The binder, a nanobody, covered a largely hydrophobic surface on a nuclear transport factor 2 family protein from Actinomycetota, where aromatic side chains from helix and strand clustered beside aliphatic residues and a few polar groups. All structures and outcomes described here were computed, and none was measured.

Target sequence: MSVHDDLLELERAAWKAFSSDGDSAAAFYEQVLARHVLMLLPGGLVIDDRAQIVDSMRGAPWTSFELSNERVLQLTEGSAVGAYQATARRGKSDYTALFNSTYVREGDSWRLAVHQQTPV

Starting binder sequence: QVQLVESGGGLVQAGGSLRLSCGASGTTSGIDYMGWYRQASGKQRELVASILPLPGAIYADSVKGRFTISRDNAKNTVYLQMNSLKPEDTAVYYCKAFITRNREEKDYWGQGTQVTVSS

Predicted structure:
């Protein structure tokens, strides 16, 4: 099984959780975050506290999502980046952004170390 | 151009509540982020709360559990409900919006509204 497939499977699982309910999204992030984590969000926001990140995921679920232009760049044996565009819809709202998800290996698992969004 | 107008500030006793409002007008399509910052006398401006498409609401540790941010997209208005106010919350509160679909990506700030919490 390739690193490409592993990372994209993780990202699709994240988006399924974002589309289920806020407790599901929080539970997913609780399991997937690396020991040290950094989120870079629109408006110049930077979050590095695991509890704050997990709690922030308790939002209203998306009703649909689509990922496109998926790319994986493996940097080392233990580090890789998944990048893609996501379009998500919730009620009358939609959101389109480029995503960067940087994973590091912690033991036998890939863990999310950096998350970045660039709205389009 | 986007214009942000804050209201709801004032003087309140410790333990009290205030609700701030910030309405956005003008060319408001493409607003991806709205939030509240505050600046106490002699200190740097700091984030209080923000609301984004993903994740959801983000709060400074000092206000978590006491303040709630919400947004009315139909009115392009963001609210900050401030409960259990403390003297340390005394500051000028500023509304911020960020637009990424404007070709000149810009932060837009309101004029600020004073919140004073007396003991």
């Amino acid at each position: 099984m390739s690193v490409h497939d592993d990372l994209l499977e993780l990202e699709r699982a994240a988006w399924k959780a974002f589309s289920s309910d806020g407790d599901s999204a929080a539970a997913f992030y609780e399991q997937v975050l690396a020991r040290h984590v950094l989120m870079l969000l629109p408006g110049g926001l930077v979050i590095d506290d695991r509890a704050q990140i997990v709690d922030s995921m308790r939002g209203a679920p998306w009703t649909s999502f689509e990922l496109s232009n998926e790319r994986v760049l493996q940097l080392t044996e233990g580090s890789a980046v998944g990048a893609y565009q996501a379009t998500a819809r919730r009620g009358k709202s939609d959101y389109t952004a480029l995503f960067n998800s940087t994973y590091v290996r912690e033991g036998d698992s890939w863990r999310l170390a950096v998350h970045q969004q660039t709205p389009v | 151009q986007v214009q942000l107008v804050e209201s709801g500030g004032g003087l309140v006793q410790a333990g009290g509540s205030l609700r701030l409002s910030c309405g956005a007008s003008g060319t408001t399509s493409g607003i991806d982020y709205m939030g509240w910052y505050r600046q106490a006398s002699g200190k740097q401006r700091e984030l209080v709360a923000s609301i984004l498409p993903l994740p959801g609401a983000i709060y400074a540790d000092s206000v978590k559990g006491r303040f709630t941010i919400s947004r009315d997209n139909a009115k392009n208005t963001v609210y900050l409900q401030m409960n259990s106010l403390k003297p340390e919350d005394t500051a000028v509160y500023y509304c911020k919006a960020f637009i990424t679909r404007n070709r000149e990506e810009k932060d837009y700030w309101g004029q600020g509204t004073q919140v004073t919490v007396s003991s």

Numbering runs sequentially along each chain, without an antibody scheme. At the start, the binder's CDR2 loop placed Leu54 against target Trp15, Phe18 and Phe99, while CDR1 and CDR3 met target Gly43 and Pro119. Each trial changed the best binder so far, called the baseline, and was compared with it.

## Trial 1

Predicted binding verdict for p.Tyr33Ile/p.Pro53Met/p.Tyr59Leu/p.Phe98Ser: worsened. Binder Tyr33 and Phe98 had covered target Gly43, Pro53 had rested against target Trp62 and Tyr95, and the Tyr59 backbone had hydrogen-bonded to target Gln52. The variant could not be placed reliably, so lost aromatic packing was only a possible cause.

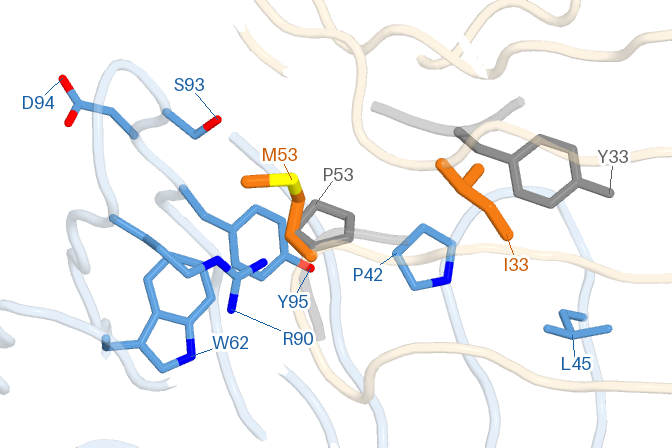
The p.Pro53Met/p.Tyr33Ile changes, with old side chains in gray, new ones in orange, and target residues including Leu45, Trp62 and Tyr95 in blue. In every panel, a dashed line is a polar contact in that particular model; only those that persist from model to model count as bonds in the text.

## Trial 2

In the p.Asp32Leu/p.Pro53Ala/p.Leu54Ile variant, predicted binding was far weaker than in the baseline. Binder Asp32 had contacted target Pro119, while Pro53 and Leu54 had engaged the target's aromatic cluster. No dependable arrangement emerged. Trimming one side chain and moving its neighbor's branch point may have spoiled the fit.

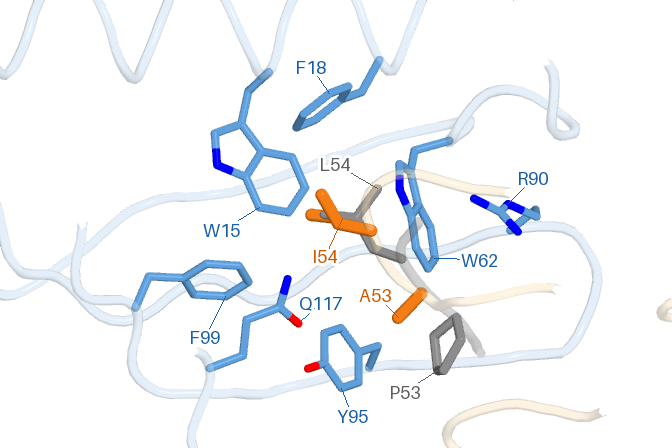
The p.Leu54Ile/p.Pro53Ala changes with target Trp15, Phe18, Trp62 and Tyr95.

## Trial 3

Within the binder, p.Ser50Phe/p.Pro55Arg/p.Gly56Ser/p.Phe98Arg greatly decreased predicted affinity. Binder Pro55 had lain against target Leu41, Ser56 and Met57, and binder Gly56 had shared a backbone hydrogen bond with that serine. The new contacts were uncertain, but two charged arginines plausibly suited the former nonpolar contact sites poorly.

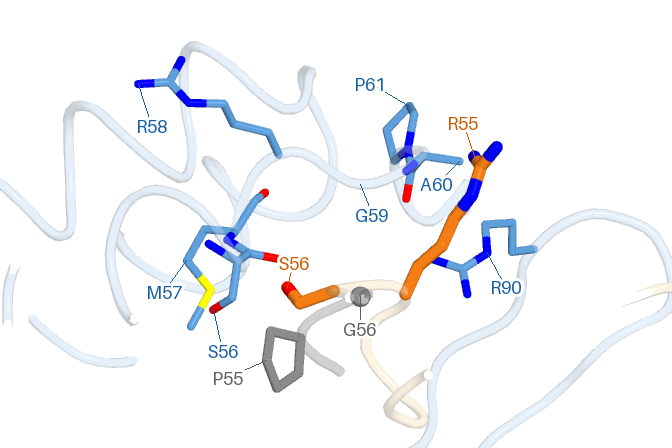
The p.Pro55Arg/p.Gly56Ser changes, overlaid on the baseline pose, with target Ser56, Met57 and Arg58.

## Trial 4

The p.Gly30Asn/p.Tyr33Val changes were predicted to make the nanobody a tighter binder, and this variant became the baseline. Binder Asn30 grazed target Asp94, whereas glycine had made no steady contact. Binder Val33 met target Pro42 in place of tyrosine's contacts with Gly43 and Leu45, and binder Leu52 gained packing against target Leu41. The smaller valine may have let CDR2 settle closer, although neither change was tested alone.

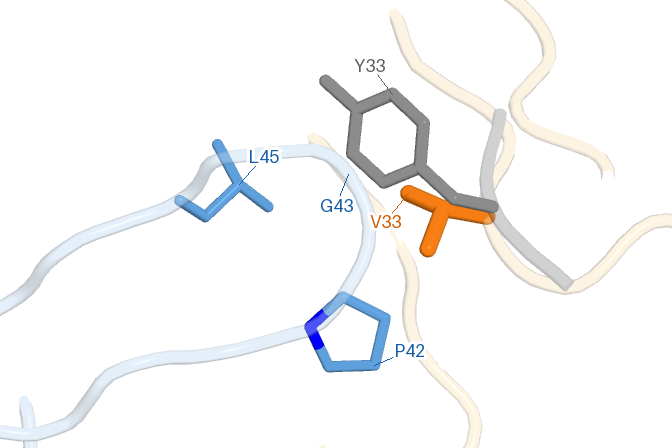
The p.Tyr33Val change with target Pro42, Gly43 and Leu45.

## Trial 5

Incorporating p.Leu54Arg/p.Ala57Glu/p.Tyr59Ile was predicted to reduce affinity sharply. Binder Leu54 had sat among target aromatics, Ala57 had brushed target Ser56, and Tyr59 had bonded to target Gln52 through its backbone. The variant had no trustworthy pose; the cost of burying arginine's charge was one plausible reason.

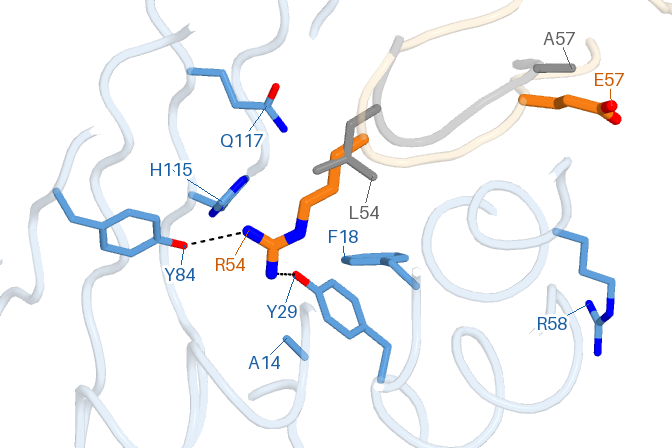
The p.Leu54Arg/p.Ala57Glu changes with target Phe18, Arg58, His115 and Gln117.

## Trial 6

The predicted effect of p.Pro53Phe/p.Phe98Gln was that binding got much weaker. Binder Pro53 had contacted target Trp62 and Tyr95, and binder Phe98 had covered target Pro42 and Gly43. With the new geometry unresolved, crowding at the first site and lost nonpolar surface at the second were both possible.

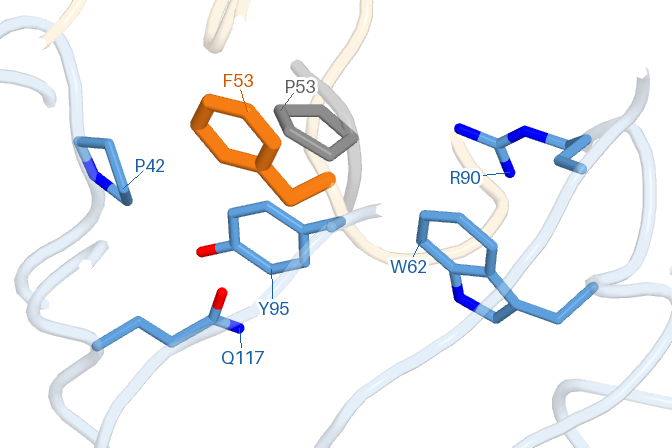
The p.Pro53Phe change with target Trp62, Arg90 and Tyr95.

## Trial 7

Computed binding verdict for p.Asp32Ser/p.Val33Ile/p.Thr100Ile: greatly worsened. Binder Val33 had met target Pro42, while Thr100 and, lightly, Asp32 had touched target Pro119. The variant could not be positioned with confidence, and the former contacts did not explain so large a loss from modest changes.

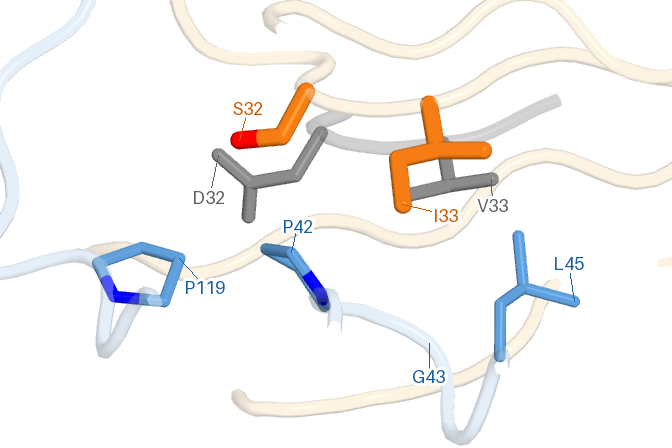
The p.Val33Ile/p.Asp32Ser changes with target Pro42, Gly43 and Pro119.

## Trial 8

In the p.Val33Ile/p.Pro53Leu/p.Ile58Leu variant, modelled binding was far weaker than in the baseline. The replaced residues had packed against target Pro42, the Trp62 and Tyr95 pair, and Ile47, respectively. No reliable complex resulted. All the replacements were hydrophobic, suggesting that shape or loop conformation mattered beyond nonpolar character.

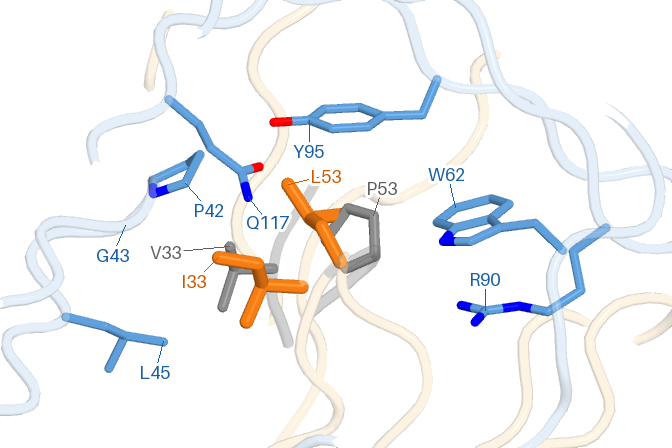
The p.Pro53Leu/p.Val33Ile changes with target Pro42, Trp62 and Tyr95.

## Trial 9

Within the binder, p.Pro53Met/p.Pro55Thr/p.Ile58Ser strongly decreased expected affinity. The two prolines had contacted target residues including Trp62 and Met57, and binder Ile58 had covered target Ile47. The new pose was uncertain. Removing both prolines may have loosened CDR2, while serine offered little hydrophobic surface.

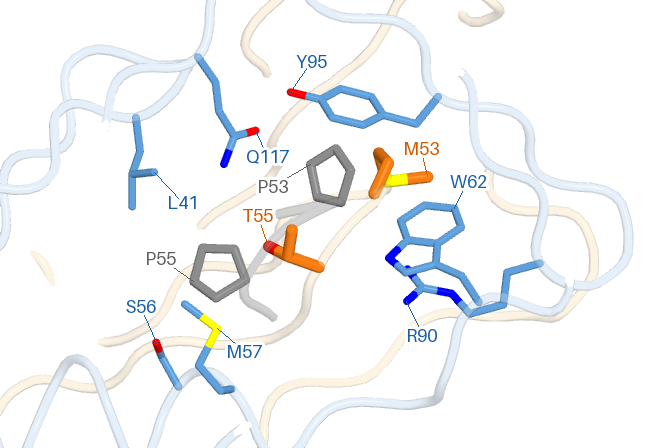
The p.Pro55Thr/p.Pro53Met changes, overlaid on the baseline pose, with target Leu41, Met57, Trp62 and Tyr95.

## Trial 10

The p.Thr100Val/p.Arg103Tyr changes left predicted binding about as tight as before, and the baseline was retained. Binder Val100, similar in shape to threonine, kept the contact with target Pro119 and added Val120, without evident benefit. Neither arginine nor tyrosine at binder position 103 touched the target consistently.

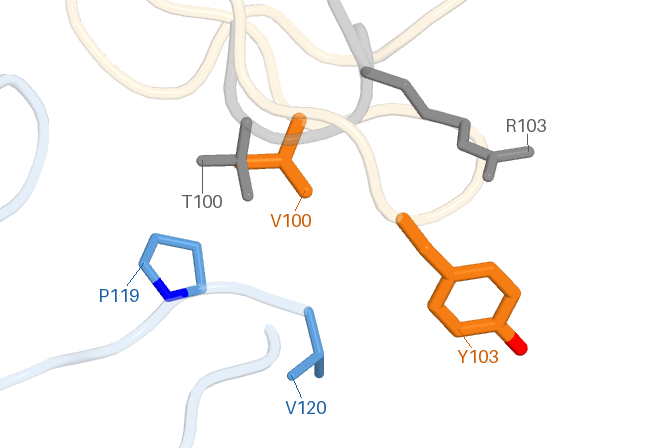
The p.Thr100Val/p.Arg103Tyr changes with target Pro119 and Val120.

## Trial 11

Incorporating p.Ser50Val/p.Pro53Gln/p.Leu54Phe was predicted to boost affinity, and all three changes were carried forward. Binder Phe54 kept leucine's contacts with target Phe18 and Phe99 and its backbone hydrogen bond to Gln117, losing Trp15 but reaching Met57, Trp62 and Tyr95. The larger ring plausibly filled the aromatic cluster better, though its contribution was not isolated.

Binder Gln53 left target Trp62, stayed against Tyr95 and hydrogen-bonded through its backbone to Arg90. Binder Val50 firmed up a marginal contact with target Leu45. Elsewhere, binder Ile58 gained target Gln52, and binder Lys96 lost its hydrogen bond to target Gly43.

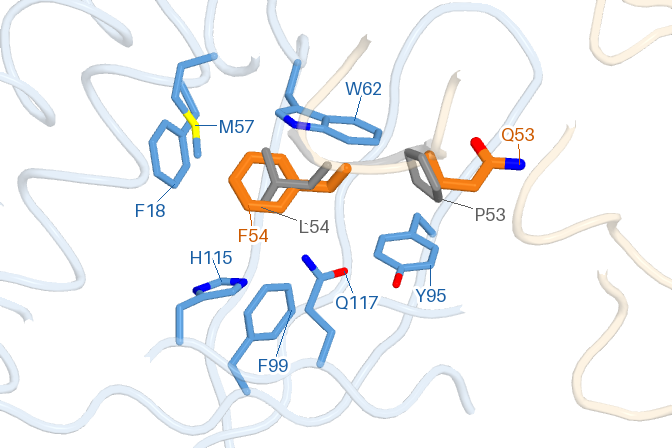
The p.Leu54Phe/p.Pro53Gln changes with target Phe18, Met57, Trp62, Tyr95 and Phe99.

## Trial 12

The expected effect of p.Phe54Pro/p.Ala57Pro was that binding became far weaker. Binder Phe54 had occupied the aromatic cluster, whereas Ala57 had only skimmed target Ser56. No credible placement was obtained. Proline probably could not fill the phenyl ring's space, and either proline could have distorted the loop backbone.

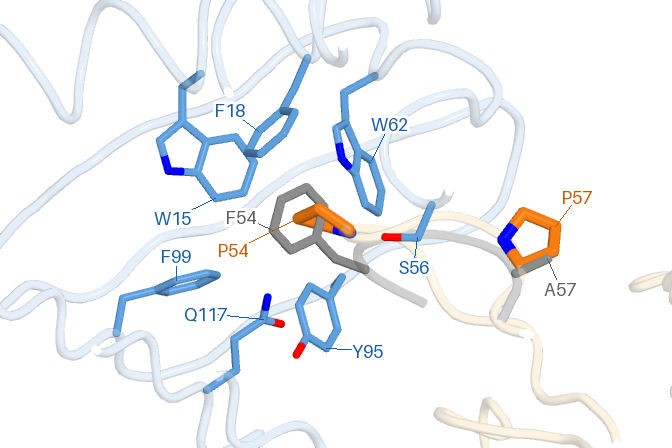
The p.Phe54Pro/p.Ala57Pro changes with target Phe18, Ser56, Trp62 and Phe99.

## Trial 13

Predicted binding verdict for p.Asp32Asn/p.Ala57Lys/p.Glu104Arg/p.Glu105Gly: improved, making this the baseline. Contacts at the changed positions did not explain the gain: binder Asn32 still met target Pro119, Lys57 only grazed target Ser56, and positions 104 and 105 made no steady contact.

Elsewhere, binder Asn30 gained a hydrogen bond to the target Asp94 backbone, and binder Phe54 added packing against target Trp15 and Gln117, while binder Val50 lost target Leu45. The shift toward positive charge or a small repositioning of the loops may have helped.

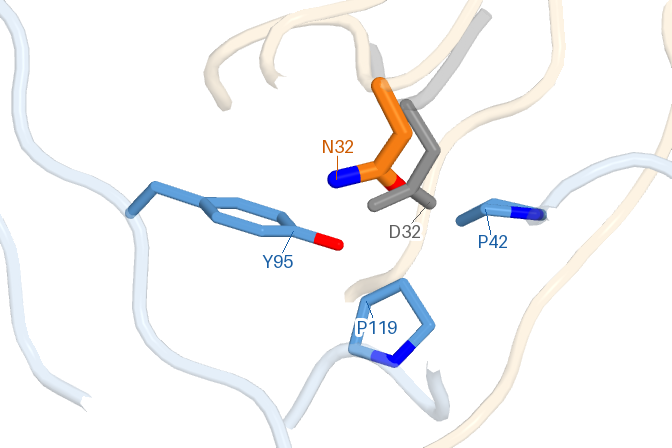
The p.Asp32Asn change with target Pro42, Tyr95 and Pro119.

## Trial 14

In the p.Gln53Leu/p.Phe54Tyr/p.Ile58Gly/p.Phe98Lys variant, computed binding was much weaker than in the baseline. Binder Leu53 kept the backbone bond to target Arg90 but lacked glutamine's hydrogen bond to the Asp94 backbone. Binder Tyr54 lost target Met57, Trp62 and the hydrogen bond to Gln117, perhaps because its hydroxyl displaced the ring.

Binder Gly58 gave up target Ile47, Lys98 found no steady partner, and binder Pro55 lost target Leu41 and Ser56. New packing around target Pro42, Gly43 and Leu45 apparently did not compensate.

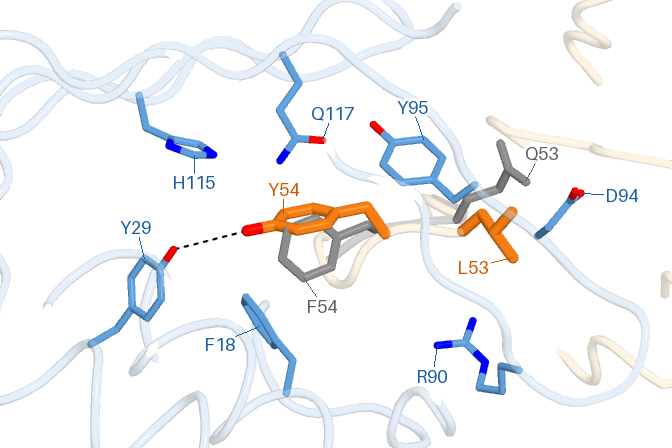
The p.Phe54Tyr/p.Gln53Leu changes with target Phe18, Arg90, Asp94, Tyr95 and Gln117.

## Trial 15

Within the binder, p.Phe54Leu/p.Gly56His/p.Lys57Ser/p.Ile58Thr greatly decreased predicted affinity. The baseline's contacts with the aromatic cluster and target Ser56, Ile47 and Gln52 gave way to an uncertain pose. Leucine had served at binder position 54 earlier, so histidine's bulk at the backbone contact or threonine's smaller nonpolar surface may have contributed.

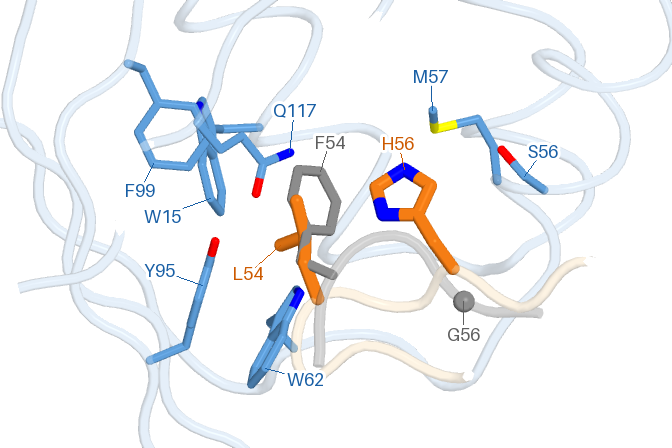
The p.Phe54Leu/p.Gly56His changes with target Trp15, Ser56, Met57 and Trp62.

## Trial 16

The p.Val33Thr/p.Ile58Trp/p.Arg103Tyr changes were predicted to make the nanobody a looser binder. Binder Trp58 kept isoleucine's partners and added target Leu45 and a hydrogen bond to Gln52. Binder Tyr103 met target Val120, as arginine did in this baseline. However, the more polar Thr33 only brushed target Pro42, binder Asn30 lost its bond to target Asp94, and binder Thr100 lost target Val120. These losses may have outweighed the added contacts.

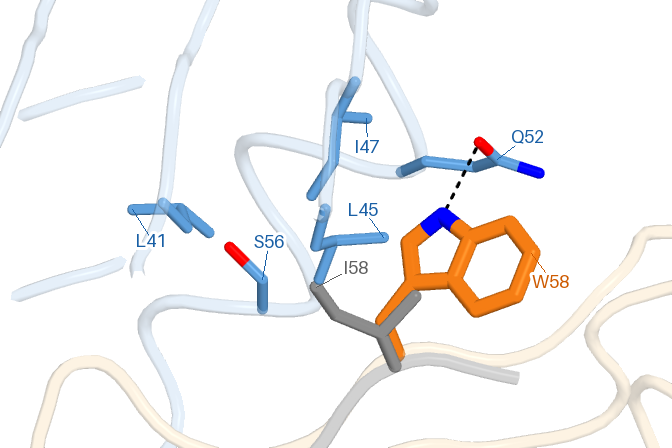
The p.Ile58Trp change with target Leu45, Ile47 and Gln52.

## Trial 17

Incorporating p.Leu52Val/p.Thr100Ile/p.Asp107Gln was expected to reduce affinity. The shorter binder Val52 scarcely reached target Leu41 and Leu45, where leucine had packed, and Ile100 kept target Pro119 but lost Val120. Binder Gln107 gained a hydrogen bond to the target Gly43 backbone. Binder Asn30, Asn32 and Phe54 nevertheless lost interactions with target Asp94, Pro119 and Trp15, respectively, suggesting a wider loosening.

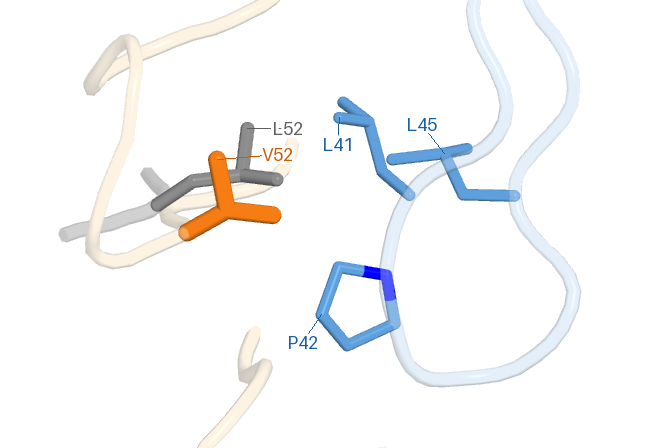
The p.Leu52Val change with target Leu41, Pro42 and Leu45.

## What the predictions favored

The best design came from trial 13 and was predicted to bind far better than the start. It carried p.Gly30Asn/p.Tyr33Val, p.Ser50Val/p.Pro53Gln/p.Leu54Phe and p.Asp32Asn/p.Ala57Lys/p.Glu104Arg/p.Glu105Gly.

Final binder sequence: QVQLVESGGGLVQAGGSLRLSCGASGTTSNINVMGWYRQASGKQRELVAVILQFPGKIYADSVKGRFTISRDNAKNTVYLQMNSLKPEDTAVYYCKAFITRNRRGKDYWGQGTQVTVSS

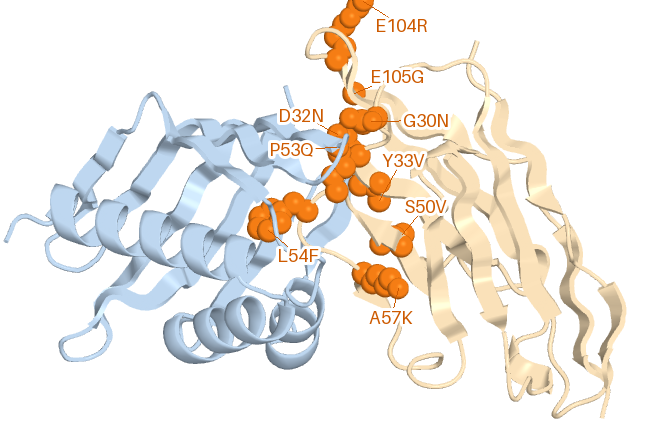
The final complex, with the target in pale blue, the binder in pale orange and side chains differing from the start as orange spheres.

Because changes always came in groups, the preferences at single positions were inferred. CDR2 carried most of the modelled interface. The predictions favored phenylalanine at binder position 54 within the target's aromatic cluster, flanked by a hydrogen-bonding Gln53 and a compact Pro55. They also favored aliphatic side chains with enough reach: binder Leu52 against target Leu41 and Leu45, and binder Ile58 against target Ile47. The backbones of binder Gly56 and Tyr59 bonded to target Ser56 and Gln52, and binder Lys64, never varied, formed a salt bridge with target Asp55.

Around this core, the preferred binder set a small nonpolar Val33 and an aromatic Phe98 against the target's Pro42 loop, Asn30 against the target Asp94 backbone, and Asn32 and Thr100 against target Pro119. Valine was also tolerated at binder position 100.

The predictions disfavored combinations that put charge at binder positions 54, 55 or 98, placed proline or tyrosine at 54, enlarged Gly56, or shortened Leu52 or Ile58. They favored keeping the close hydrophobic fit of CDR2 and its surrounding hydrogen bonds over adding contacts at their expense.